# Editing a minibinder against a Bacteroidaceae bleomycin resistance family protein

The binder covers a surface made mostly of β-strands, where hydrophobic side chains are bordered by acidic and polar ones. The target is a bleomycin resistance family protein from Bacteroidaceae, possibly one domain of it. All structures and binding outcomes here are predicted, not measured.

Target: MTYQNLTPNLMVADVAKTIEYYEKVLGFETIMSVPCDEKLVFAIVQSNNIMLMFQDEQSLKAEYPQLAECDYKAGLTLYIHVDNILSLYEQLKNQARIVKELHTTFYGSQDFVIEDCNNYILTFSQDK

Starting binder, 64 residues in two helices: MSEEEKKKRKKEFFRELRNLGIQYIRAFNKLIANLGPENRKKVKKEAKKEMKKAEEKIYKKYEQ

Computed backbone of the complex, before any changes:
Amino acid sequence: MTYQNLTPNLMVADVAKTIEYYEKVLGFETIMSVPCDEKLVFAIVQSNNIMLMFQDEQSLKAEYPQLAECDYKAGLTLYIHVDNILSLYEQLKNQARIVKELHTTFYGSQDFVIEDCNNYILTFSQDK
Amino acid sequence: MSEEEKKKRKKEFFRELRNLGIQYIRAFNKLIANLGPENRKKVKKEAKKEMKKAEEKIYKKYEQ
């Protein structure tokens, strides 16, 4: 048995605002969104081979009662390998909340860290 | 249609659309497993087209 791929489904307060942020700030494309009662409750965004799902907090907790007591930030972070991290950093440094500025790790990669519109932590990394 | 039936149809509509989106994810990942970037763009375009056709059918099914 081998694991083939992984697609996170992130709990968010406002799906419409989240996909707008991922589109305008991070350059993702919204592939699909699902409305319910005049608001979006689910969406899928994609950039190349990276896909993320976002689901409205109320909708997700109704689907999985096990999440009823979970805080908005469930303690996960995302580690994302990119090409051309210098260009990405220049684009994001004035558009996103930088948590850790661009730096070189002891093993030679270049990394920086942002906090997205839902306070999820995203680390971007490029190998030498 | 009763309020109970309306709520059931909304849940089914949500489930069908989300499942369609997950099927797009599965199809894209399966097709690009060994492809380069240029071929991945072509696969994305075709998979997205097929998903949009199915999406329209789901919207029509739940009209009313």
């Amino acid at each position: 048995m081998t694991y083939q791929n992984l697609t996170p489904n992130l709990m968010v307060a406002d799906v419409a605002k989240t996909i707008e942020y991922y589109e305008k700030v991070l350059g993702f494309e919204t592939i699909m969104s699902v409305p319910c009662d005049e608001k979006l409750v689910f969406a899928i965004v994609q950039s190349n081979n990276i896909m993320l799902m976002f689901q409205d907090e109320q909708s997700l907790k109704a689907e999985y009662p096990q999440l009823a007591e979970c805080d908005y930030k469930a303690g996960l972070t995302l580690y994302i390998h990119v090409d051309n991290i210098l260009s990405l950093y220049e684009q994001l440094k004035n558009q996103a909340r930088i948590v850790k500025e661009l730096h070189t790790t002891f093993y030679g990669s270049q990394d920086f860290v942002i906090e997205d519109c839902n306070n999820y932590i995203l680390t971007f990394s490029q190998d030498k | 249609m009763s309020e109970e039936e309306k709520k059931k149809r909304k849940k089914e509509f949500f489930r069908e659309l989300r499942n369609l989106g997950i099927q797009y994810i599965r199809a894209f990942n399966k097709l690009i497993a060994n492809l380069g970037p240029e071929n991945r763009k072509k696969v994305k375009k075709e998979a997205k087209k097929e998903m949009k056709k199915a999406e329209e059918k789901i919207y029509k099914k739940y009209e009313q």

Each candidate edits the reference, meaning the best binder so far.

## 1. p.Lys44His

With p.Lys44His, predicted association is on par with the starting design, which remains the reference. Binder Lys44, in helix 2, forms a salt bridge with target Glu29 and rests against target Gln46. Histidine instead hydrogen-bonds to Glu29, which may be compensation enough.

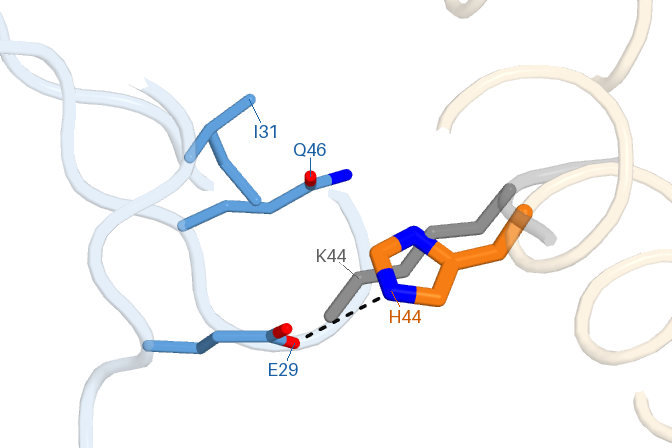
The p.Lys44His edit near target Glu29, Ile31 and Gln46, with the old side chain gray, the new one orange and target residues blue. Only one of the repeated predictions is pictured each time, with dashes for its possible hydrogen bonds; the discussion ignores those that don't recur across predictions.

## 2. p.Arg40Lys/p.Met51Lys

The pair p.Arg40Lys/p.Met51Lys is a predicted setback. In helix 2, Arg40 only grazes target Asn48, while Met51 lies against target Ile31 and Met32. The candidate cannot be placed reliably, so its contacts are unknown. A charge on that hydrophobic patch is a plausible cause, though the edits are not separated.

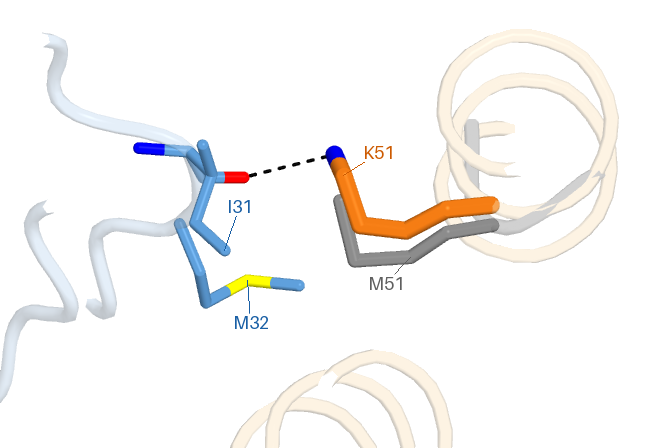
The p.Met51Lys edit beside target Ile31 and Met32.

## 3. p.Gly21Lys

Calculations indicate that p.Gly21Lys disfavors complex formation. Gly21, in helix 1, lightly touches target Met32 and Ile44, and with lysine no dependable binding mode emerges. Glycine probably lets the helix approach closely, leaving little room for a long, charged side chain.

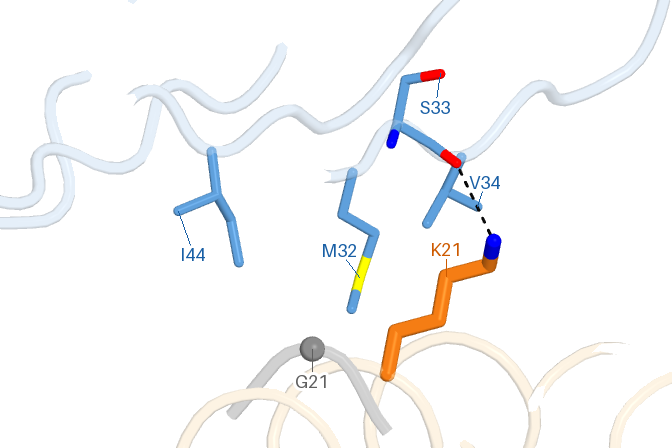
The p.Gly21Lys edit near target Met32, Ser33, Val34 and Ile44.

## 4. p.Ala33Lys/p.Met51Leu

The p.Ala33Lys/p.Met51Leu variant is predicted to bind more strongly than the reference, and replaces it. Ala33, in helix 1, has no lasting target contact, whereas lysine reaches target Gln4 with a hydrogen bond. Leu51 stays against target Ile31 but leaves Met32, where binder Leu17 takes over from Leu20. Either the added polar contact or the repacking could be responsible.

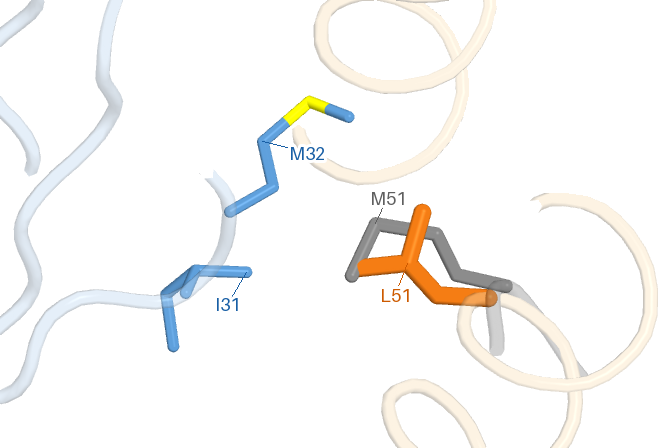
The p.Met51Leu edit beside target Ile31 and Met32.

## 5. p.Glu55Asp

For p.Glu55Asp, the prediction is a probably worse binder. Glu55, in helix 2, brushes target Met32 and Ser33, while the shorter aspartate brushes only Met32. Binder Leu20 also replaces Leu17 against Met32. These small shifts do not clearly explain the loss.

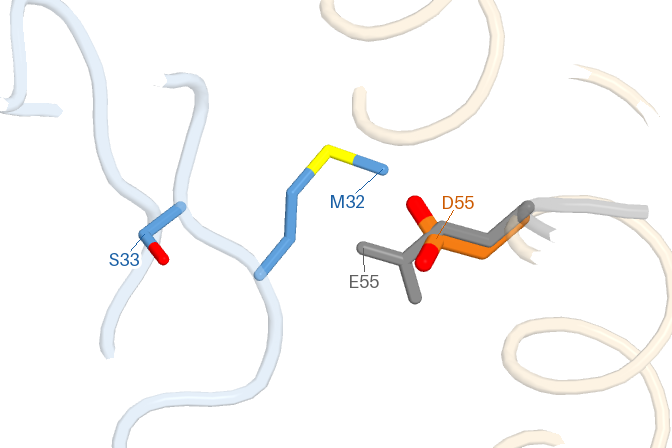
The p.Glu55Asp edit near target Met32 and Ser33.

## 6. p.Arg18Lys/p.Phe28Tyr

With p.Arg18Lys/p.Phe28Tyr, modelled association is favored over the reference, and both edits carry forward. In helix 1, Lys18 preserves arginine's packing on target Phe42 and salt bridge with Glu63, and adds a hydrogen bond to target Gln55. Phe28 leans on target Met51, while tyrosine's hydroxyl allows a hydrogen bond to the backbone of target Asn48. Both edits find a polar partner, so either could contribute.

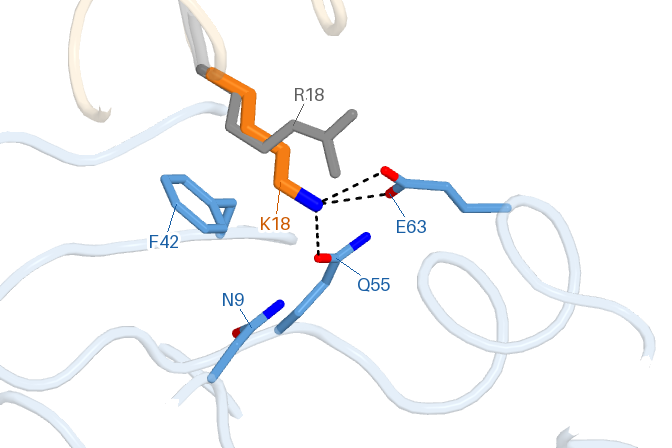
The p.Arg18Lys edit among target Asn9, Phe42, Gln55 and Glu63.

## 7. p.Lys52Arg

Computationally, p.Lys52Arg is likely an improvement, and it joins the reference. Lys52, in helix 2, has no persistent target contact, but arginine hydrogen-bonds to the backbone of target Ile31. Its longer reach and guanidinium group probably suit an exposed strand carbonyl. Binder Arg40 also settles against target Asn48.

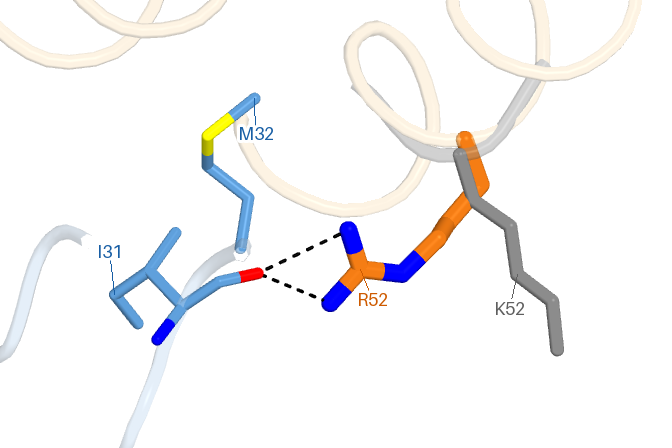
The p.Lys52Arg edit near target Ile31 and Met32.

## 8. p.Pro37Glu

Calculations indicate that p.Pro37Glu strongly disfavors complex formation. Neither residue holds a target contact from this spot at the start of helix 2. Elsewhere, binder Arg40 leaves target Asn48 and binder Leu51 leaves target Ile31, although binder Leu17 gains contact with target Met32. Proline may help set the angle between the helices, but the contacts alone do not explain so large a drop.

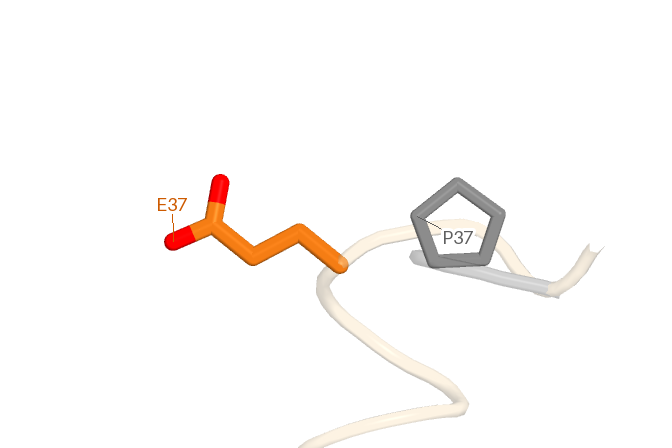
The p.Pro37Glu edit, with no target residue close enough to draw.

## 9. p.Phe13Lys/p.Leu35Val

The p.Phe13Lys/p.Leu35Val variant is expected to bind more strongly, and becomes the reference. Phe13, in helix 1, rests on target Pro35, a contact lysine gives up. Binder position 35, in the connecting loop, has no stable target contact before or after. Binder Leu17, Leu20 and Leu51 now all meet target Met32, while binder Arg40 releases target Asn48. The gain may come from this indirect repacking, with neither edit isolated.

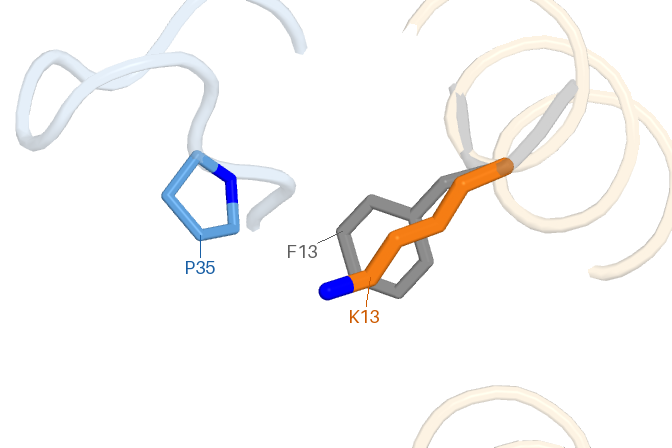
The p.Phe13Lys edit beside target Pro35.

## 10. p.Lys44Ser/p.Leu51Ile

The computed verdict on p.Lys44Ser/p.Leu51Ile is a much worse binder. Serine loses the salt bridge to target Glu29 and only skims target Gln46. Isoleucine, branched nearer the backbone than leucine, loses target Met32. New packing of binder Arg40 on target Asn49 and binder Lys48 on target Ile31 apparently cannot compensate. Unlike histidine earlier, serine seems too short to engage Glu29, though either edit could drive the drop.

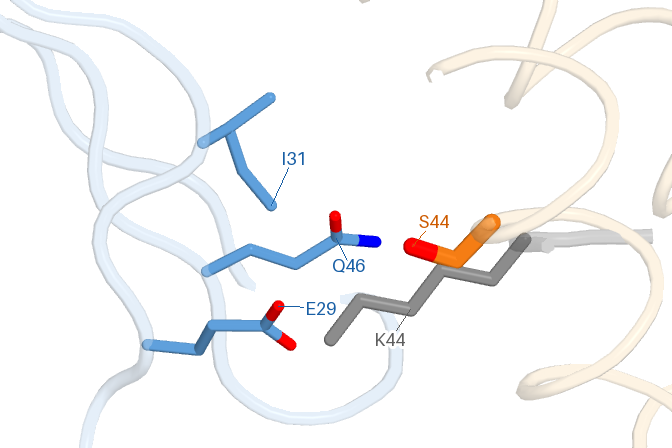
The p.Lys44Ser edit near target Glu29, Ile31 and Gln46.

## 11. p.Arg15Met/p.Glu63Pro

With p.Arg15Met/p.Glu63Pro, predicted association matches the reference, which stays. Arg15, in helix 1, has no regular target partner, while methionine lies against target Glu63. Binder position 63, in the tail, makes no sustained contact either way. A nonpolar touch on an acidic residue plausibly adds little.

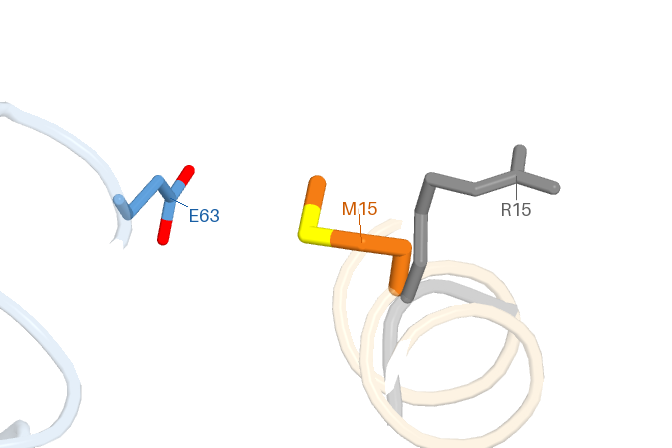
The p.Arg15Met edit beside target Glu63.

## 12. p.Tyr24Phe/p.Glu55Ile

In the model, p.Tyr24Phe/p.Glu55Ile is likely a setback. Tyr24, in helix 1, packs against target Ile31, Gln46 and Met51 and hydrogen-bonds to Gln46. Phenylalanine retains only Ile31. Ile55 packs on target Met32, which glutamate merely brushes, but binder Leu20 loses that contact. Binder Tyr28 and Asn29 also lose their hydrogen bonds to target Asn48 and Asn5. The missing hydroxyl may loosen this region, though Ile55 could share the blame.

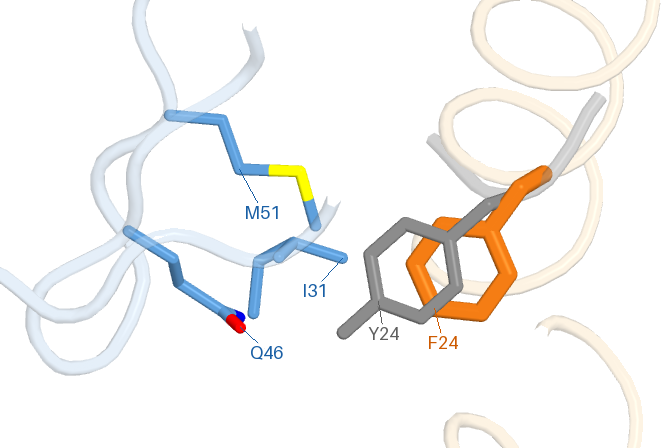
The p.Tyr24Phe edit among target Ile31, Gln46 and Met51.

## 13. p.Glu3Pro

Calculations indicate that p.Glu3Pro is neutral toward complex formation, so it is not kept. Neither residue engages the target, and proline is often tolerated in a helix's first turn, which may explain the result.

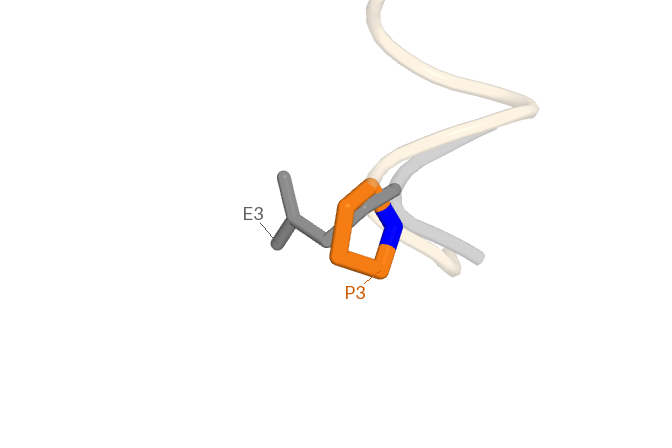
The p.Glu3Pro edit, with no target residue near enough to show.

## 14. p.Lys48Glu/p.Tyr59Met

The p.Lys48Glu/p.Tyr59Met variant is predicted to bind less strongly than the reference. In helix 2, Lys48 forms a salt bridge with target Glu29, and glutamate puts a like charge there instead. Met59 gives up tyrosine's faint contact with target Ser33 and Pro35. Repulsion is the likelier explanation, although it is not tested alone.

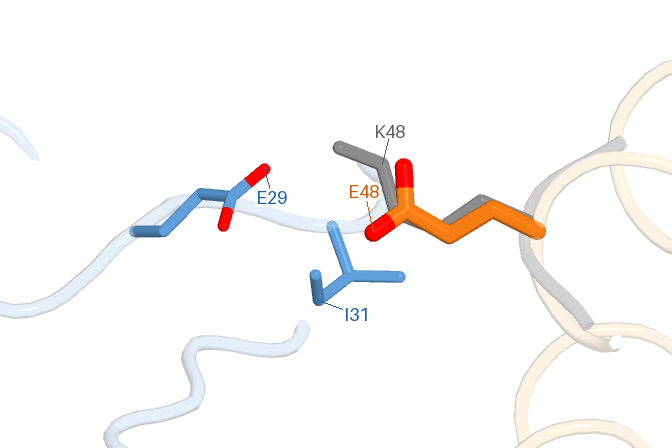
The p.Lys48Glu edit near target Glu29 and Ile31.

## 15. p.Leu17Asn/p.Ile25Val

For p.Leu17Asn/p.Ile25Val, the prediction is a far worse binder. In helix 1, Leu17 covers target Met32 and Val34, but polar asparagine keeps only Val34. Ile25 sits among target Thr7, Ile44, Met51 and Met53, and the smaller valine no longer reaches Met53. Binder Leu20 also leaves target Met32. Together, the edits probably leave the hydrophobic center underpacked.

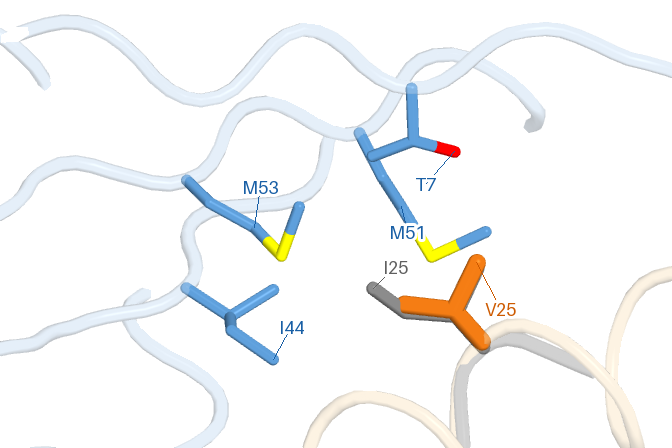
The p.Ile25Val edit among target Thr7, Ile44, Met51 and Met53.

## 16. p.Tyr24Gln/p.Leu51Glu

With p.Tyr24Gln/p.Leu51Glu, modelled association is heavily disfavored relative to the reference. Gln24 loses tyrosine's packing and its hydrogen bond to target Gln46, only grazing target Ile31 and Met32. Binder Glu51 loses Met32, as do binder Leu17 and Leu20. Binder Tyr28 trades its bond to target Asn48 for packing on Ile31, and binder Lys44 gains a hydrogen bond to Gln46. These additions seem a poor substitute for nonpolar coverage.

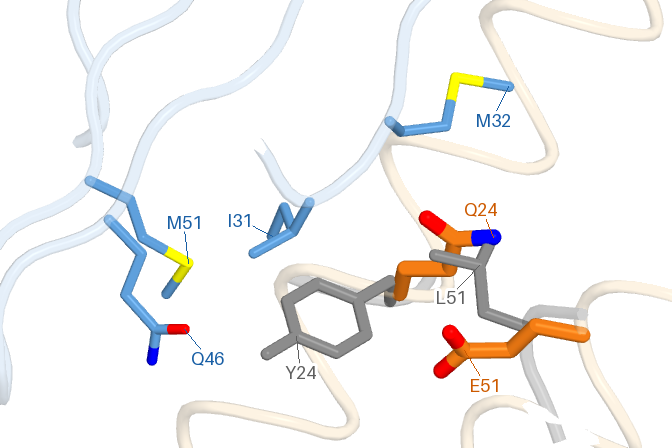
The p.Tyr24Gln/p.Leu51Glu edits near target Ile31, Met32, Gln46 and Met51.

## The final design

Candidate 9 is the overall best, with a confidently modelled interface and a far better predicted outcome than the start. It carries p.Phe13Lys/p.Arg18Lys/p.Phe28Tyr/p.Ala33Lys/p.Leu35Val/p.Met51Leu/p.Lys52Arg.

Final binder: MSEEEKKKRKKEKFRELKNLGIQYIRAYNKLIKNVGPENRKKVKKEAKKELRKAEEKIYKKYEQ

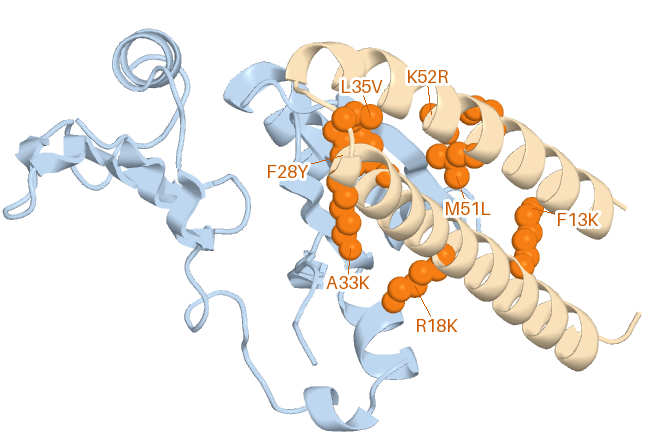
The whole final complex, with the target pale blue, the binder pale orange and side chains that differ from the start as orange spheres.

## What this target wants

The predictions favor a well-filled hydrophobic center. Binder Leu17, Leu20 and Leu51 surround target Met32, binder Phe14 covers target Val34, Val41 and Phe42, and binder Ile25 reaches target Thr7, Ile44, Met51 and Met53. Tyrosines at binder positions 24 and 28 combine ring packing with hydrogen bonds to target Gln46 and the Asn48 backbone.

Around that center, they favor long, positive side chains. Binder Lys44 and Lys48 face target Glu29, binder Lys18 meets target Glu63 and Gln55, and binder Lys10 pairs with target Asp37. Binder Asn29, Lys33 and Arg52 hydrogen-bond to target Asn5, Gln4 and the Ile31 backbone, respectively. Of the retained edits, only p.Lys52Arg is tested alone.

The predictions argue against lysine at binder position 21, glutamate in place of Pro37, and shortening Glu55. With less certainty, because the edits come in pairs, they also discourage polar or smaller residues in the center, a charge or isoleucine at binder position 51, replacing Tyr24, serine at binder position 44, and an acid facing target Glu29.